Shaping a minibinder against FeoA

The site on FeoA, an Fe2+ transport system protein from Salinibacter ruber, poses a problem of mixed chemistry. Charged side chains of both signs lie among nonpolar residues and exposed loop backbone, so a binder has to cover greasy surface without stranding polar groups. Every structure and binding effect here is computed, not measured.

Target sequence: MDCSSTSTAPITTFADGEEVRIRRIGVRGRDAHRLRDHGLHKGCEVCVRARADTCVLDLDTCAFSVQPEIAAQILASPVSDLRRLPDLAPGQCGTIRRYDTDAPPRRLLEMGLVPGTTVQFVRRAPLGDPFYLKSRGQALAIRTHHARLIYVHAA

Starting binder, an 86-residue helical minibinder: QEEEEEDEEADRRFLRAFLRLVRRFLRSSGFSDARVRAIERLLRRAEASSSEEEQDRLIYRIFIRLNGRFVGPFLDLLRRLREEQQ

Computed backbone of the complex, before any changes:
Amino acid sequence: MDCSSTSTAPITTFADGEEVRIRRIGVRGRDAHRLRDHGLHKGCEVCVRARADTCVLDLDTCAFSVQPEIAAQILASPVSDLRRLPDLAPGQCGTIRRYDTDAPPRRLLEMGLVPGTTVQFVRRAPLGDPFYLKSRGQALAIRTHHARLIYVHAA
Amino acid sequence: QEEEEEDEEADRRFLRAFLRLVRRFLRSSGFSDARVRAIERLLRRAEASSSEEEQDRLIYRIFIRLNGRFVGPFLDLLRRLREEQQ
């Protein structure tokens, strides 16, 4: 009750770049069909990009503009506990959701740091770099600037 | 220089194994024909590319178009590749 009722709002109220999960689409008719054709459904995760005269919804496969009047009829909640990997506390786990780049370094993917994988933040080195992780019992070390590319759902 | 050549060889081996795994996964994925065709186009582009940056971009694009059922098989692939290295 308390968390869910206070976090759901029209998509127009979220900050530029904020990730949200669609909770209700109160749009009818032709506009509803247009949204559905772009892949917008309840439960979708989108990145909100505010523009001067419009709201851009950035999905995994496409991005499209929505008039503010239409966007106000779409209700969403923040993706809770989504953080950049370095923002986890020592010992905290997170499941990787996405990268803040369209071309993640291949070595990171080869280390198994891919969407859907759970990682544990262990610690930073005393000088602040590298960033030590555990994944599936394997110890990993990556540069902090690489860790900043990784978004996780905190556990 | 020897480390760079070993890294490039490992990258090529990873790419081949990854593309093969994705093709196998698609056969039983349950995805629509359109979704399968879109992913297959990405596979062909990745296979034909000689640019590491473009390959990285295409690998990631393929990943985000798959679903969570791919993660298990992918992690198994990584384990297998690691064991072959030993």

The binder meets the site with its first, third and fourth helices. Below, target residues are marked as such, and all others belong to the binder. Each design mutates the running best, initially the starting binder.

If I59L/L75V is applied, predicted binding stays flat. In helix 3, L59 rests against target R106 as isoleucine did, and in helix 4, V75 keeps the contact with target R136. Arginine has a hydrocarbon stem that apparently accepts these alternative shapes. Neither mutation is kept.

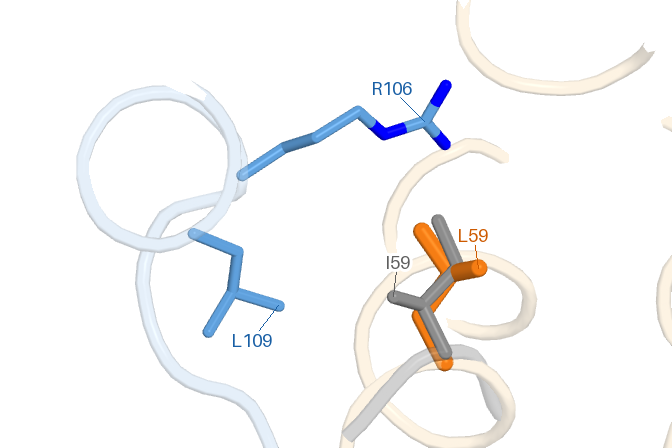
I59L near target R106 and L109, with the old side chain gray, the new one orange and target residues blue. Only one of the repeated predictions is pictured each time, with dashes for its possible hydrogen bonds; the text goes by what most predictions agree on, which may be fewer bonds.

With L15W/I59N in place, the binder is predicted to underperform the running best. W15 in helix 1 reaches target R106 and L109, but polar N59 lets go of target R106, as does F14 in the shifted pose. The tryptophan's added surface seems not to repay those losses.

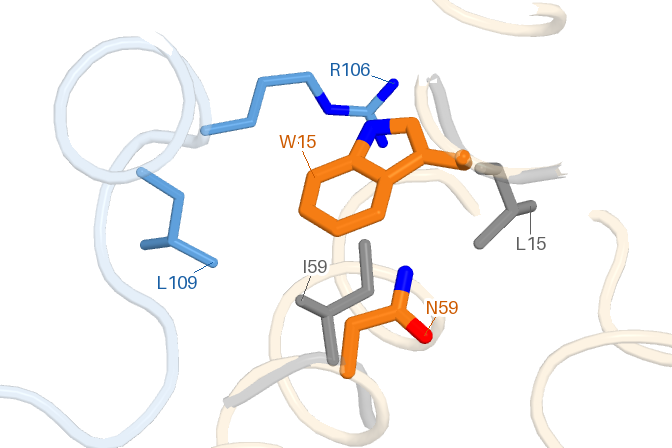
L15W/I59N near target R106 and L109.

The D56Y/Y60F variant is expected to bind far less tightly, and has no reliable pose. Both positions lie in helix 3. D56 formed a salt bridge with target R106, while Y60 hydrogen-bonded to the backbone of target Y99 and lay against target Y99, D102, P104 and P115. Either the bulky replacement of a charge or the missing hydroxyl could be responsible.

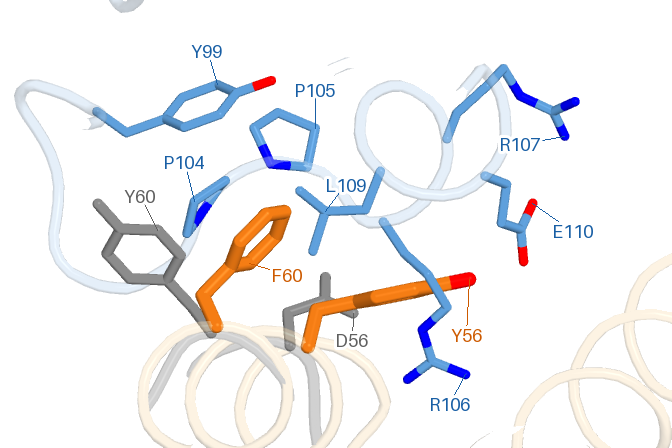
D56Y/Y60F near target Y99, P104 and R106.

Applying F63R/L75M sends predicted binding sharply down, leaving the pose uncertain. F63 in helix 3 covered target V114, and L75 touched target R136. Placing a charge against valine is the likelier problem, though methionine may contribute.

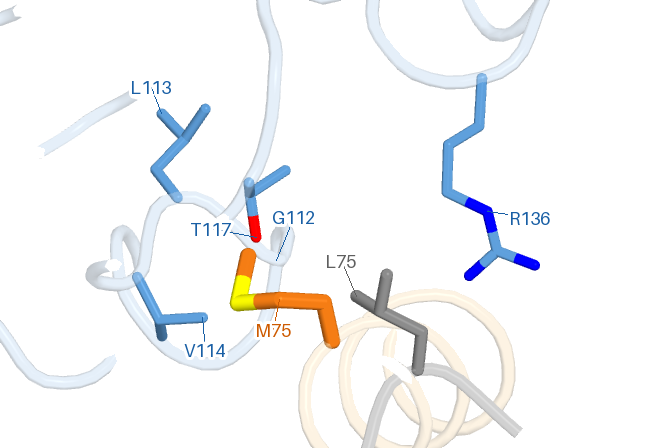
L75M near target V114, T117 and R136.

With Q55E/I59E, the modelled binder falls far short of the running best and finds no dependable placement. Q55 hydrogen-bonded to target R106, and I59 leaned on it. Glutamates might seem natural partners for arginine, but flanking D56 they crowd negative charge onto helix 3 and may be costly to bury.

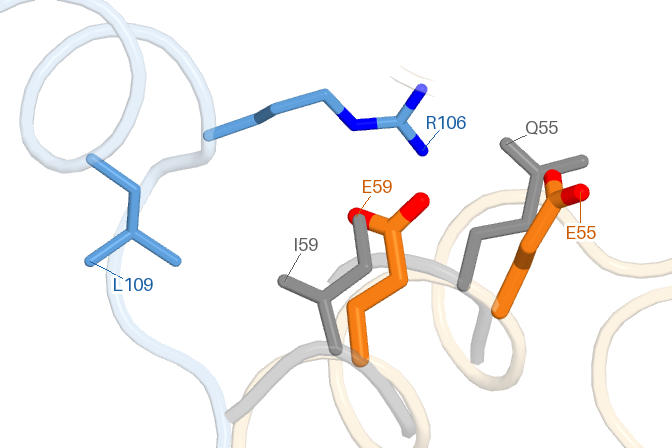
Q55E/I59E near target R106 and L109.

The R57K/F74T variant may well bind about as tightly as the running best, by prediction. Lysine preserves the salt bridge from helix 3 to target D102 and the contact with target A103. T74 in helix 4 gives up target V114, perhaps offset by a new backbone hydrogen bond between G68 and target P115 as the pose moves. The starting binder stays.

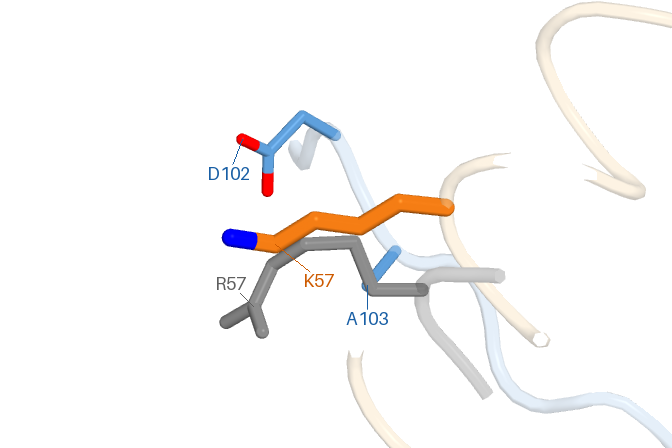
R57K near target D102 and A103.

If D11R/Y60I is applied, predicted binding drops steeply and no trustworthy pose emerges. Arginine in helix 1 would relieve the like-charge approach of D11 to target E110. Isoleucine, however, has neither the ring nor the hydroxyl of Y60, which plausibly matters more.

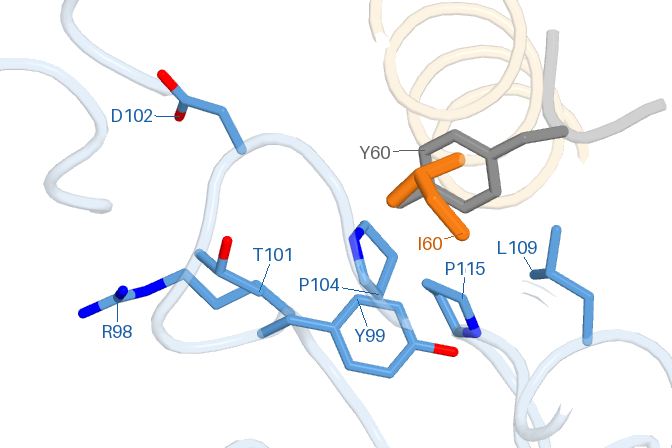
Y60I near target Y99, D102, P104 and P115.

With D56E/Y60H, the binder is computed to underperform by a wide margin, again without a settled pose. Glutamate retains the charge facing target R106 but is longer, and histidine may be too short to reach the backbone of target Y99. All three Y60 replacements share this outcome, which implicates the tyrosine, although each had a partner mutation.

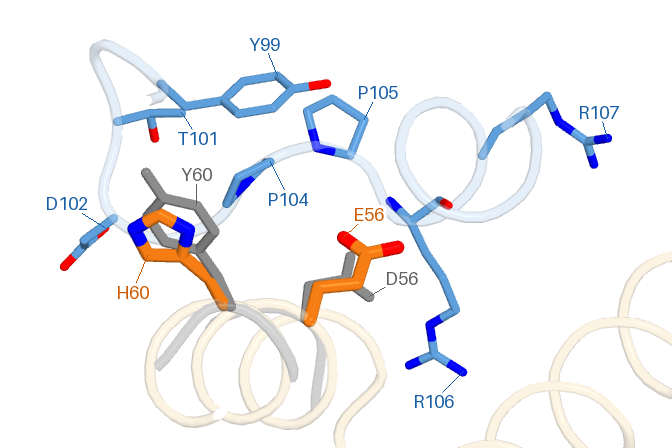
D56E/Y60H near target Y99, P104 and R106.

The D56N/F63Y variant is predicted to bind far more tightly, and becomes the running best. N56 trades the salt bridge for hydrogen bonds to target R106 and the backbone of target P104, and also touches target A103 and L109. Unlike aspartate, an amide can donate a hydrogen bond as well as accept one. Y63 still covers target V114 and now contacts target L109, hydrogen-bonding to its backbone. The pose shifts, bringing I59 onto target L109 while F74 and L78 lose contacts. Satisfying exposed backbone probably drives the gain, but the credit cannot be divided.

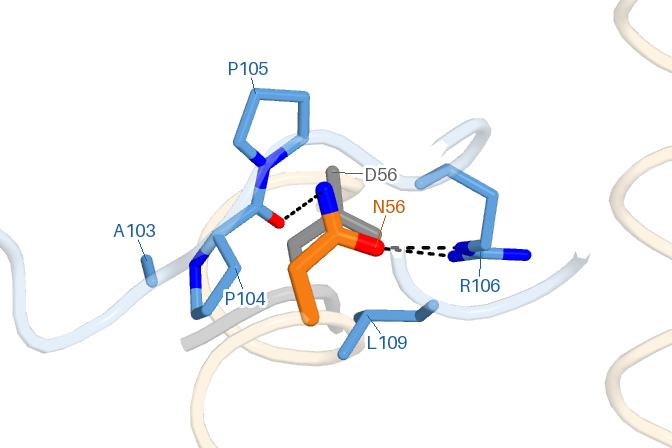
D56N near target A103, P104, R106 and L109.

Applying F14L/L75I lowers predicted binding. F14 in helix 1 spanned target R106 and E110, whereas leucine only grazes the glutamate. I75 keeps the contact leucine had with target G112. As the binder moves, D11 leaves target R106 and N56 loses its bond to target P104, suggesting that the larger ring helps hold the arrangement.

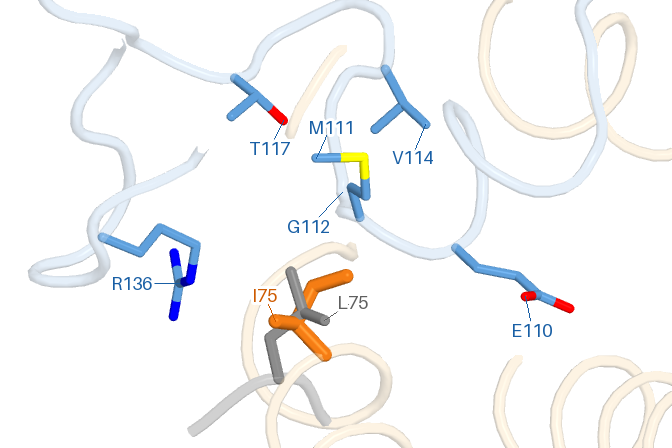
L75I near target G112, V114 and R136.

With A10R/E52L in place, the binder is predicted to outperform the running best, and both mutations are carried forward. Alanine in helix 1 hardly reached target E110, but R10 forms a salt bridge with it. Position 52 in helix 3 only brushes target R106 before and after. In the adjusted pose, Y63 stops packing against target L109 and instead touches target P115 and bonds to its backbone. The salt bridge is the most visible explanation, though it is not isolated.

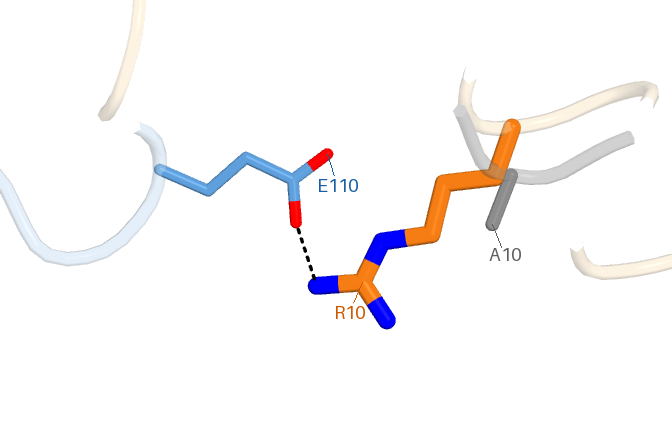
A10R near target E110.

The D11N/L43I variant is expected to bind about as tightly as the running best and is set aside. N11 removes the like charge near target E110 and keeps a backbone hydrogen bond to target R106, but no longer packs against it. Position 43 in helix 2 remains off the interface. Perhaps R10 already tempers the repulsion.

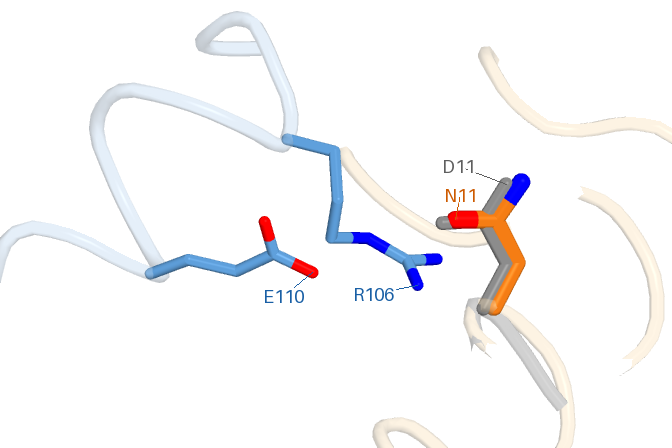
D11N near target R106 and E110.

If D11N/R79E is applied, predicted binding holds level and nothing is retained. N11 behaves as before, and position 79 in helix 4 makes no lasting target contact with either charge.

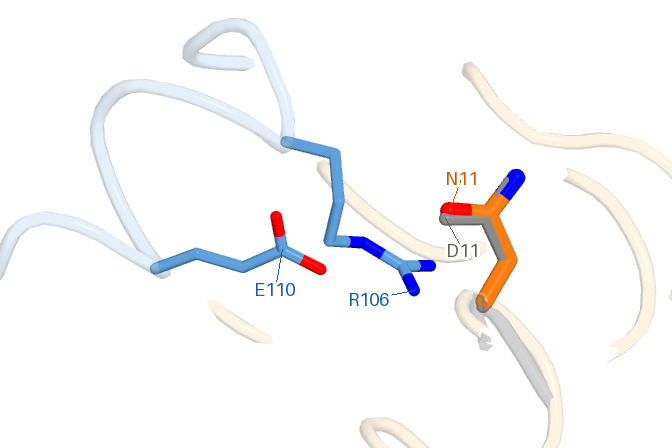
D11N beside target R106 and E110.

With D11N/P73G, the modelled binder trails the running best. Neither proline nor glycine at this helix 4 position touches the target, yet the pose shifts, costing Y63 its bond to target P115 and L75 its contact with target T117. Since D11N is neutral in two other pairings, suspicion falls on glycine, which may loosen a backbone that proline held rigid.

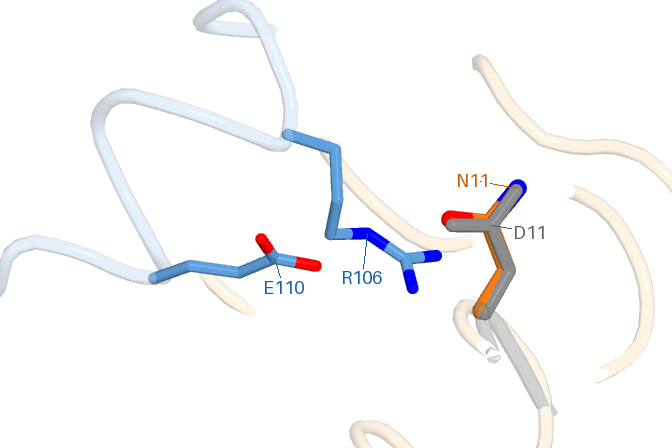
D11N with target R106 and E110.

The E53R/R79E variant is predicted to bind much like the running best, which stays. R53 in helix 3 lies against target A103, which glutamate scarcely reached, but gains no charged partner. E79 again stays clear of the target.

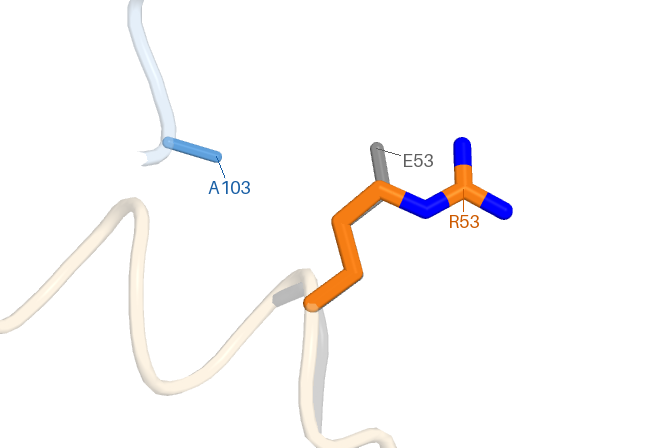
E53R near target A103.

Applying I64R/G68A leaves predicted binding about unchanged. Position 64 in helix 3 only skims target P115 either way, and position 68 in helix 4 has no steady contact. The pose shifts, moving Y63 from target P115 toward target L109 in what looks like an even trade. Neither mutation is kept.

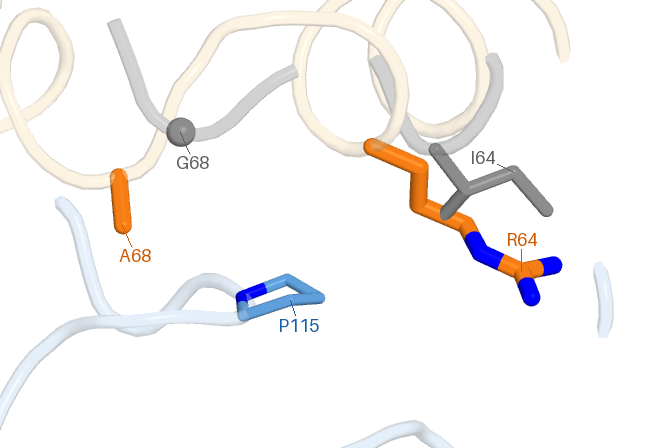
I64R/G68A near target P115.

The overall best design carries A10R/E52L/D56N/F63Y. It has a confidently modelled interface and is predicted to bind far better than the starting binder.

Final sequence: QEEEEEDEERDRRFLRAFLRLVRRFLRSSGFSDARVRAIERLLRRAEASSSLEEQNRLIYRIYIRLNGRFVGPFLDLLRRLREEQQ

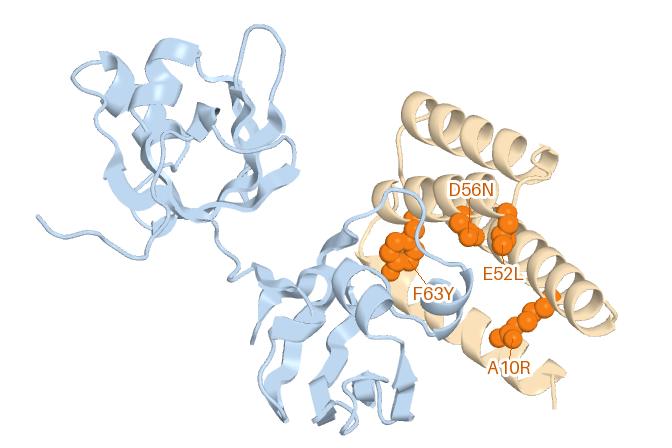
The final complex, with the target pale blue, the binder pale orange and side chains that differ from the start as orange spheres.

For this target, the predictions favor an interface centered on helix 3, with neutral side chains that both pack and hydrogen-bond to backbone: N56 at target P104 and R106, Y60 at target Y99, and Y63 at target V114 and P115. They favor Q55 beside target R106, an aliphatic residue at 59, and positive charges at 57 and 10 to meet target D102 and E110. F14's ring and a nonpolar residue at 75 support the flanks, while positions 53, 64 and 79 appear permissive. Bearing in mind that every mutation came in a pair, the changes to avoid are replacing Y60, shrinking F14, adding acids at 55 and 59, putting a charge at 63, and exchanging P73 for glycine.